Side-chain changes in a minibinder against a Spartobacteria Zn-dependent protease

Target, a Zn-dependent protease from unclassified Spartobacteria (possibly a single domain): MKFDGDINAPFSHLLRLAEDELLDTLTALPAEICETLRSVPVILEEFPSPEALDDGIADDQLGVFEGGTTADSGIPQPPRIVLWLGNLWDMCEADEAAYREEVRVTLLHEFGHFLGWDEADLFDRGLE

Starting binder, 71 residues: SRLAAIILAILRALIPFLKRARDDAWRANRQPGVSPEARERNERLIEALSEAIAEAKELKREIKERYGDEQ

A model of the two together, with the target as the first chain:
Amino acid sequence: MKFDGDINAPFSHLLRLAEDELLDTLTALPAEICETLRSVPVILEEFPSPEALDDGIADDQLGVFEGGTTADSGIPQPPRIVLWLGNLWDMCEADEAAYREEVRVTLLHEFGHFLGWDEADLFDRGLE
Amino acid sequence: SRLAAIILAILRALIPFLKRARDDAWRANRQPGVSPEARERNERLIEALSEAIAEAKELKREIKERYGDEQ
């Protein structure tokens, strides 16, 4: 069933597109980076949960990185990334190509935080 | 019009950039050891970026209503 341009596309469609993009994005990276990033769970949700909102996450937030980076010492909190696919779809106004591009950029932005990149590093790579 | 299409393209790129910057400032305030000065700066940045996002979204809506989606 085609949902390009459908504001009310079901979450399962958004999820399938995001999973395809996640795989394509990771496999396009150098093998060492890809292997490193495969260890970070990527959680795909439609919208921020009530708990996330209580924690201060904006209702229109695109993604978040939580936990320790590759630069942390000691026993860091396990890393994870969350992407809010409904917010990405809404921002892209149901344009599937734009949605996949924003999933990729947001994912790589959050991976950059895991890798310890600062704002200048992300800007230089076109991930801001 | 051509100008409207250009402005919409700019806004389409600007809004996610602003959201990611706001979200990064929020994450920065959750890091251990953030100074009171850095925390206050980040809070001001979150507020300013939230307003900029709202204004950009409103401008985008107004242009689309007046000129339609020309992309």

The target site included H109, E110 and H113, which form the HExxH motif typical of zinc proteases. Around them lay acidic residues (D55, D60, E93, E102, E128) and nonpolar ones (I57, L62, M91). The binder made most of its contacts through helix 1, with lysines from helix 2 reaching target D60 and E93.

All structures and binding outcomes here were computed, not measured. Each mutant was compared with the parent, the best design up to that point.

Mutant 1. Introduced into the starting design, R20H, R22I and K64V produced a large loss in predicted binding. Binder R20 and R22 on helix 1 and K64 on helix 2 had formed salt bridges with target E102, D60 and E93, respectively. The mutant could not be placed reliably on the target. Removing positive charge opposite an acidic surface was a plausible cause, though no single change could be blamed.

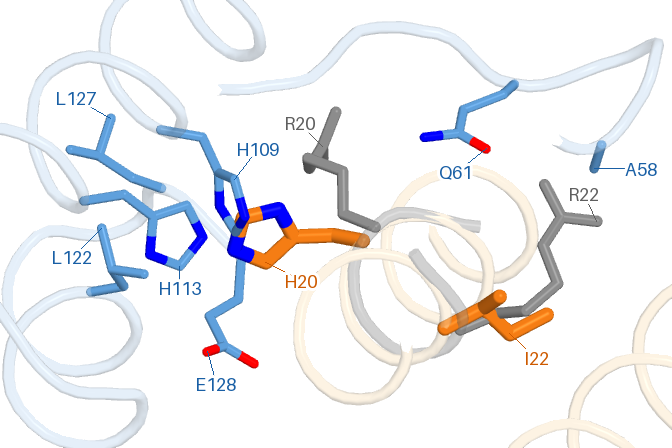
R20H and R22I laid onto the parent's pose near target Q61, H109 and E128, with old side chains gray, new ones orange and target residues blue. These views use one predicted model apiece and draw its polar contacts as dashes; the text goes by what most predictions agree on, which may be fewer bonds.

Mutant 2. With F17M, on helix 1, predicted affinity improved. Methionine lay against target E128, as phenylalanine had, and a close approach between binder D24 and that like-charged glutamate disappeared. The flexible side chain may have eased the fit and relieved some repulsion. This mutant became the parent.

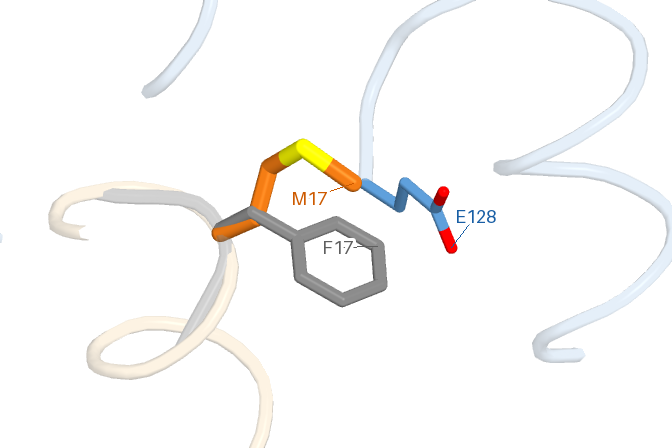
F17M beside target E128.

Mutant 3. One would expect the R22K mutant to bind much more weakly than the parent. Binder R22 had formed a salt bridge with target D60, which the lysine only grazed. Since the charge was unchanged, arginine's longer reach and broader hydrogen-bonding group probably mattered. The change was dropped.

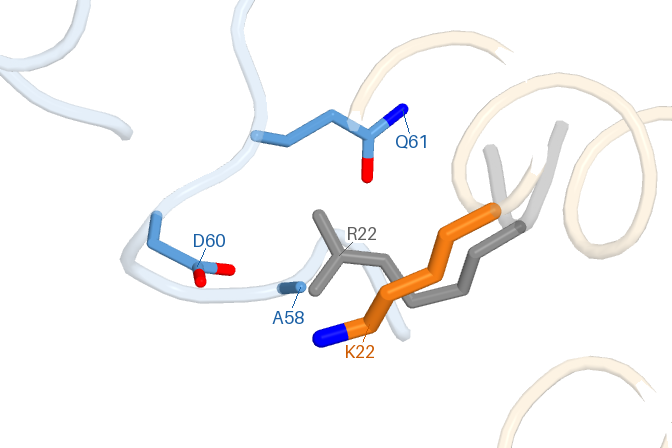
R22K with target A58, D60 and Q61.

Mutant 4. Together, K19L, Q31R and K60R made predicted binding stronger. On helix 1, L19 gave up the lysine's contacts with target D60 and M91, salt bridge included, but stayed against target L62, a suitable nonpolar partner. On helix 2, R60 kept the salt bridge to target E93, rested against that residue and added a hydrogen bond to the backbone of target M91. Loop position 31 had no lasting contact before or after. Elsewhere, binder R12 and K64 gained packing against target D95 and E93. The credit could not be divided, and all three changes were carried forward.

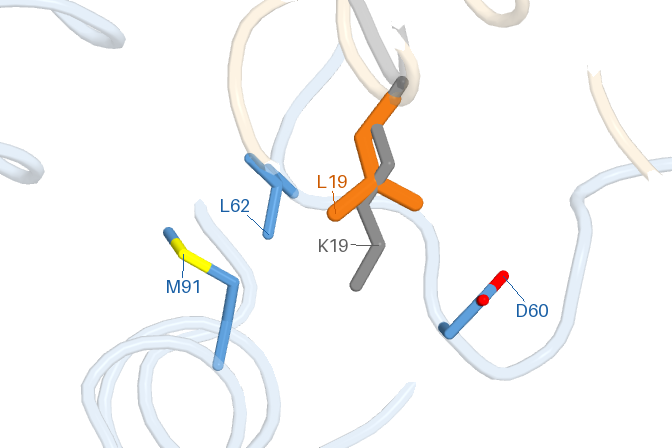
K19L with target D60, L62 and M91.

Mutant 5. Taken on its own, R20N appeared to disfavor binding strongly in the prediction. Binder R20 had paired with target E102, hydrogen-bonded to T106 and the E128 backbone, and lain against H109 and E128. The short, neutral asparagine retained only the H109 contact. New contacts from binder D23, R30 and P32 evidently did not compensate, and the parent was kept.

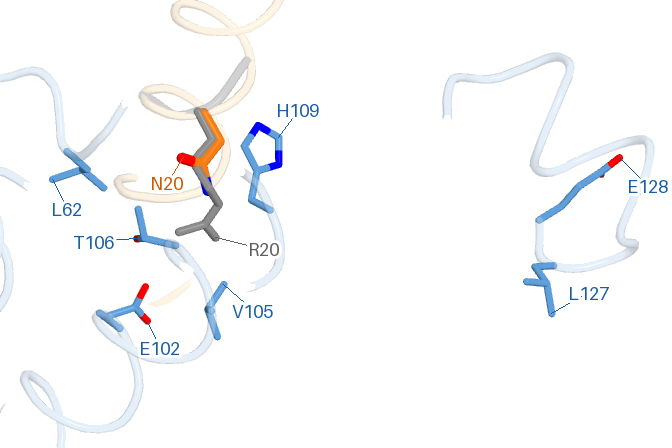
R20N with target E102, T106, H109 and E128.

Mutant 6. Following R12K, R20A and P32S, the modelled complex showed severely impaired binding. Binder K12 lost the arginine's salt bridge to target D95, and A20 merely brushed target H109. Loop position 32 had no stable contact in either form. Given mutant 5, the loss of R20 was the likeliest cause, although it was not isolated here. None of the changes was kept.

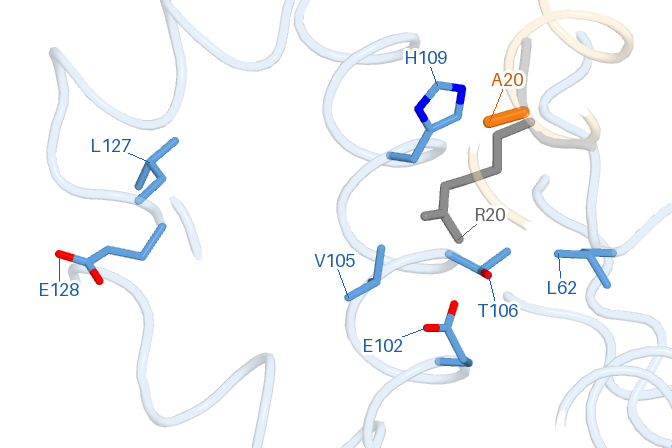
R20A with target E102, T106, H109 and E128.

Mutant 7. Introduced into the parent, D24Q produced a loss in predicted binding. Binder D24, on helix 1, had hydrogen-bonded to target H109 and H113. Glutamine still touched both rings but without those bonds, and binder R12 lost its packing against target D95. A short carboxylate seemed to suit the histidine pair better than a longer, neutral amide, and D24 stayed.

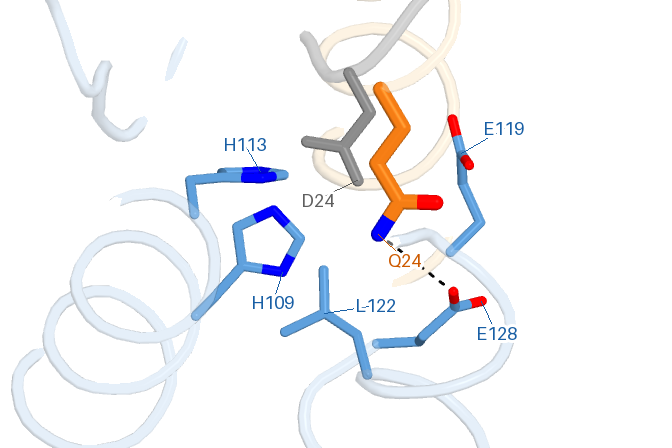
D24Q with target H109, H113 and E119.

Mutant 8. With D23S, on helix 1, predicted affinity improved. The aspartate had simply rested against target Q61. Serine kept that contact and added hydrogen bonds to Q61 and the backbone of target G63, so a small, neutral hydroxyl appeared to fit this strand edge well. Binder R31 gained a salt bridge to target D72, and binder D24 settled against target H113, though also near the like-charged E110. This mutant became the parent.

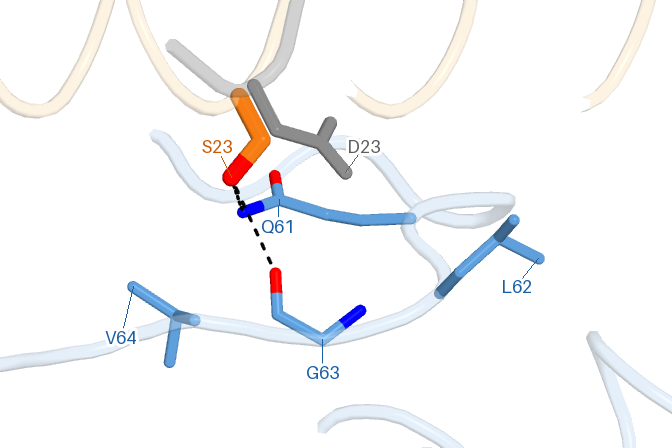
D23S with target Q61, L62, G63 and V64.

Mutant 9. One would expect the mutant carrying R12L, S23N and R27H, all on helix 1, to bind more weakly. Binder L12 lost an already marginal contact. N23 kept the bond to the target G63 backbone but traded Q61 for hydrogen bonds to H109, E110 and H113. H27 still lay against target F65 and H113 but lacked the arginine's hydrogen bond to H113, and binder R20 lost its bond to target T106. New hydrogen bonds thus did not guarantee a better design, and the parent was kept.

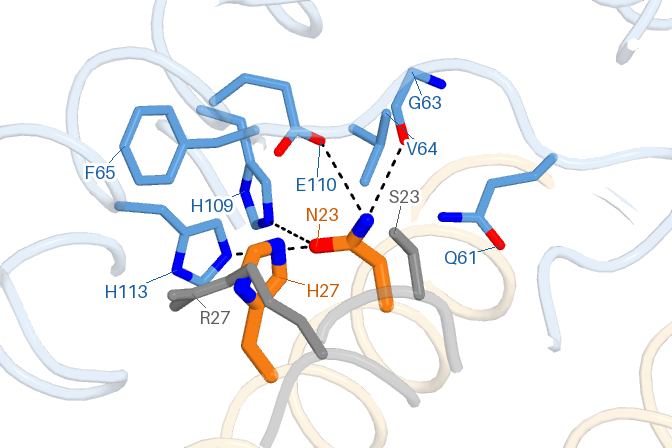
S23N and R27H with target Q61, G63, F65, H109, E110 and H113.

Mutant 10. On this prediction, A48E made essentially no difference to binding. Neither side chain at this helix 2 position held a contact with the target. The salt bridge between binder R31 and target D72 disappeared, suggesting that it contributed little. The change was not adopted.

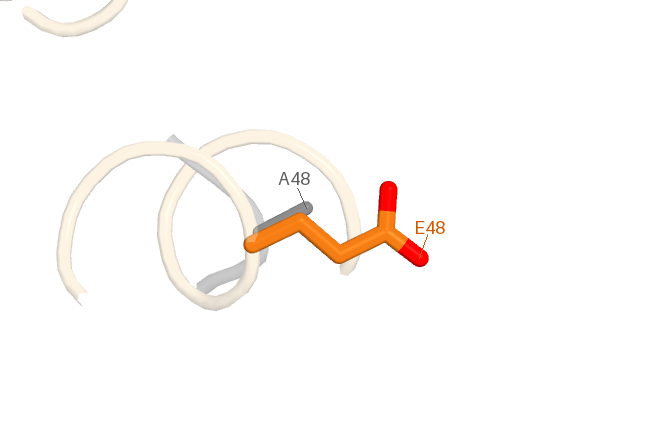
A48E, with no target residue close enough to be drawn.

Mutant 11. Taken together, I15M, R22K and R30K, all on helix 1, appeared to disfavor modelled binding strongly. Binder M15 lay against target M91 as isoleucine had, while K30 lost the salt bridge to target D55. Binder S23 lost its hydrogen bonds, and binder D24 came near the acidic target E119. K22 kept the salt bridge to target D60 this time, so breaking that bridge could not explain every loss seen with lysine there. The set was dropped.

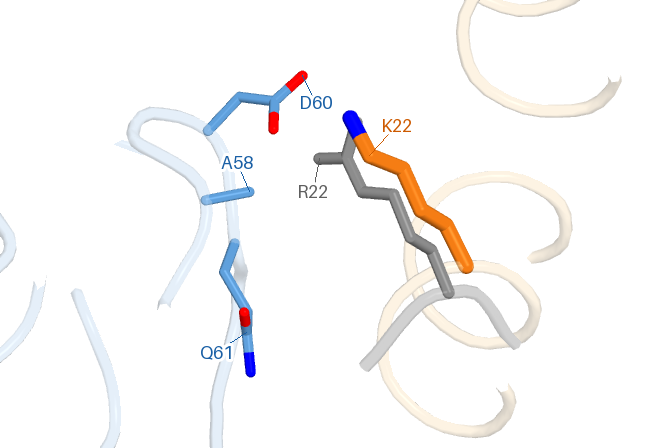
R22K with target A58, D60 and Q61.

Mutant 12. Following R12L, D24L and R60F, the complex showed greatly impaired predicted binding, with no dependable pose. The nonpolar replacements could not have reproduced binder D24's hydrogen bonds to the target histidines, or binder R60's bonds to target E93 and the M91 backbone. Those losses probably outweighed that of binder R12, which had been only loosely in touch with the target. The parent was kept.

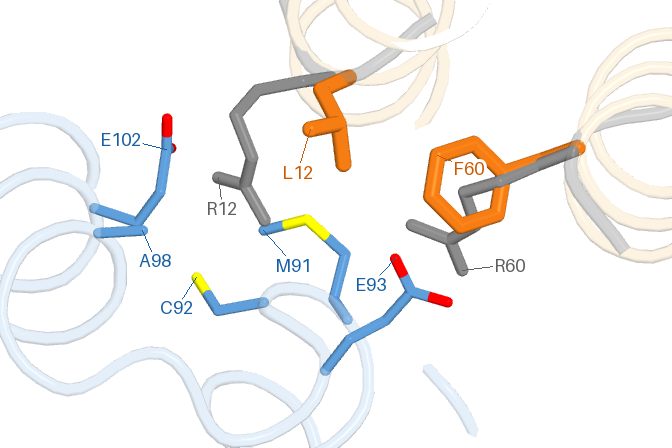
R12L and R60F laid onto the parent's pose, with target M91, C92, E93, A98 and E102.

Mutant 13. Introduced into the parent, R12Y, R22Q and K64E produced a large loss in predicted binding. No trustworthy pose emerged, so the cause could only be inferred. Binder Q22 lacked the charge that had paired with target D60, and E64 put an acid where lysine had paired with target E93. The effect of tyrosine at the peripheral position 12 was unknown. The set was dropped.

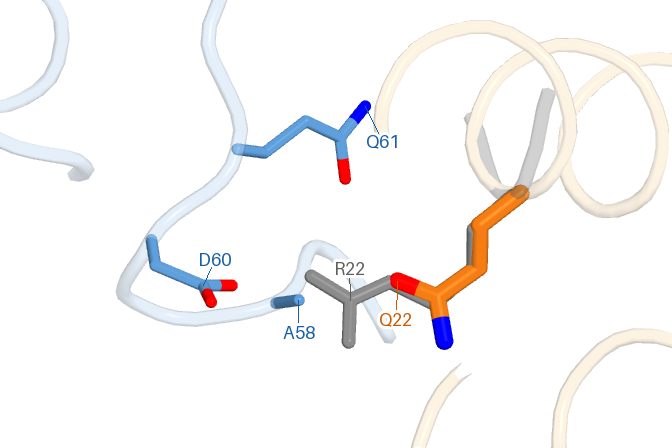
R22Q laid onto the parent's pose, with target A58, D60 and Q61.

Mutant 14. With R27H, R30S and I53A, predicted affinity worsened. As in mutant 9, binder H27 stayed against target F65 and H113 without the hydrogen bond. S30 no longer reached target D55, and A53, on helix 2, lost a faint contact with target D60, as did binder L19 its packing there. The missing arginine bonds offered a reasonable explanation, though neither was tested alone. The parent was kept.

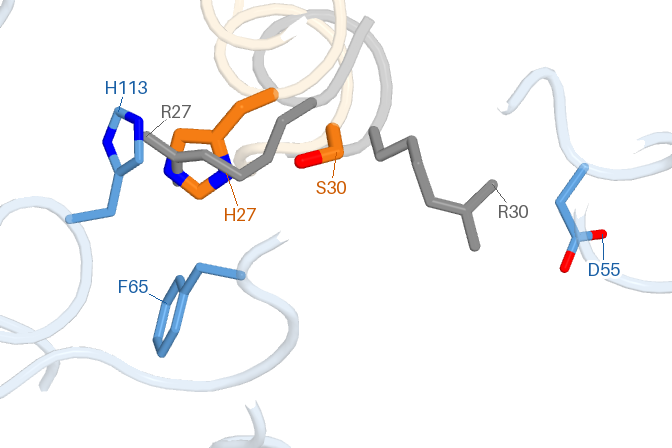
R27H and R30S with target D55, F65 and H113.

Mutant 15. One would expect the E43D mutant to bind about as tightly as the parent. This helix 2 position made no persistent contact with the target in either form, and the change preserved its charge. It was not carried forward.

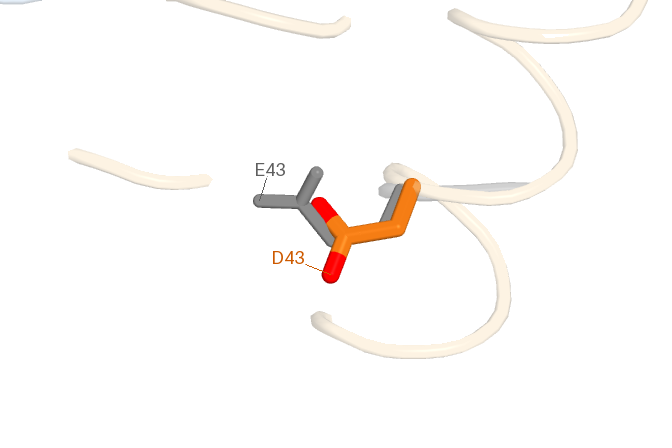
E43D, with no target residue near enough to be shown.

Mutant 16. In combination, R20H, R22K and D24P made predicted binding far weaker, and the mutant's placement was uncertain. The changes replaced the binder residues that had engaged target E102, D60 and the histidine pair. Each position had already proved sensitive to a single change, and proline may also have distorted helix 1. The parent was kept.

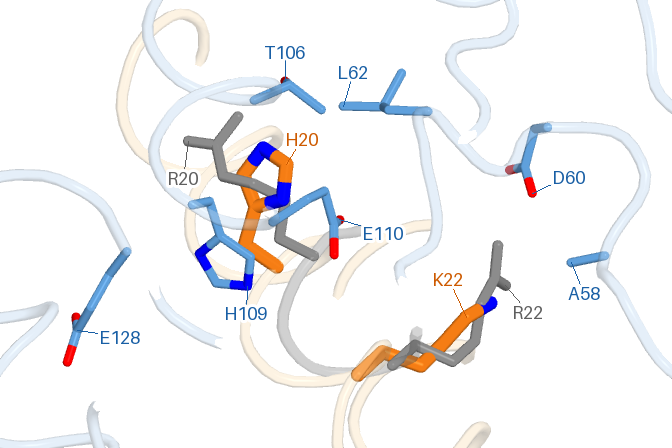
R20H and R22K laid onto the parent's pose, with target D60, T106, H109 and E128.

Mutant 17. Taken on its own, now in the S23 parent, R20N again appeared to disfavor predicted binding strongly. The asparagine held no stable contact with the target, the binder shifted, and binder M17 came away from target E128. This suggested that R20 helped to fix the position of helix 1, and the arginine stayed.

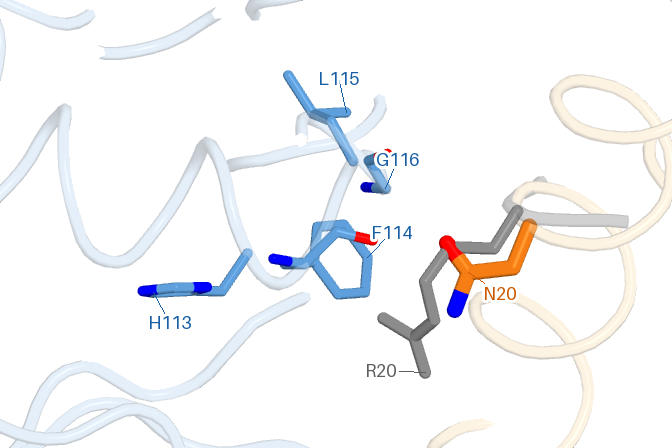
R20N, with the parent laid onto the mutant's pose and target H113, F114, L115 and G116 drawn.

Mutant 18. Following W26R, on helix 1, the modelled complex showed roughly unchanged binding. Binder W26 had lain across target D55, G56, I57 and V64 and hydrogen-bonded to the D55 and G56 backbone. Arginine kept the G56 bond and rested against target A58 instead, while binder S23 lost its hydrogen bonds. The contacts did not explain why these losses cost so little. The change was not adopted.

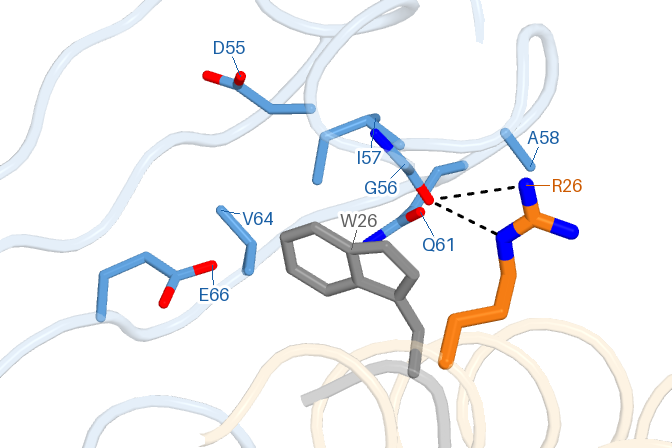
W26R with target D55, G56, I57, A58 and V64.

The best design was mutant 8, which carried F17M, K19L, D23S, Q31R and K60R. It had a confidently modelled interface and was predicted to bind far better than the starting design.

Its sequence: SRLAAIILAILRALIPMLLRARSDAWRANRRPGVSPEARERNERLIEALSEAIAEAKELRREIKERYGDEQ

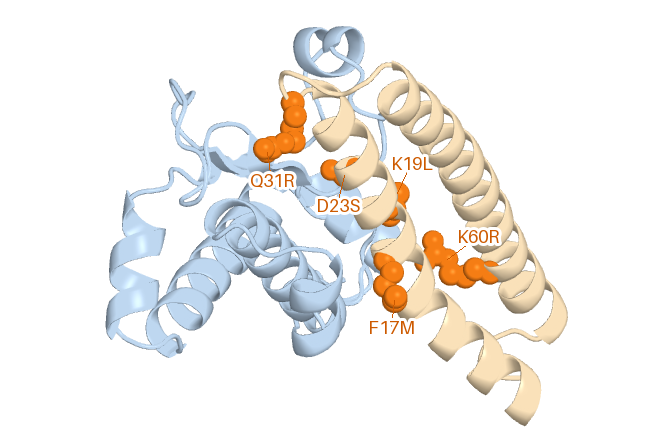
The whole final complex, with the target pale blue, the binder pale orange and side chains that differ from the start as orange spheres.

For this target, the predictions favored a helix presenting arginines to the acidic surface and short polar side chains near the histidines and the adjoining strand. The clearest needs, supported by single changes, were binder R20 at target E102, T106 and E128, binder R22 at target D60, and binder D24 at target H109 and H113. Methionine was preferred to phenylalanine at binder position 17, and serine to aspartate at 23, beside target Q61 and G63.

Evidence from combined changes was less direct. It favored binder L19 against target L62, R27 at target H113, R30 at target D55, and R60 and K64 at target E93. Binder position 26 accepted tryptophan or arginine, and positions 43 and 48, away from the interface, tolerated the changes tried. The predictions argued against shortening R20, exchanging R22 even for lysine, removing the carboxylate at position 24, or setting nonpolar or acidic side chains opposite target E93.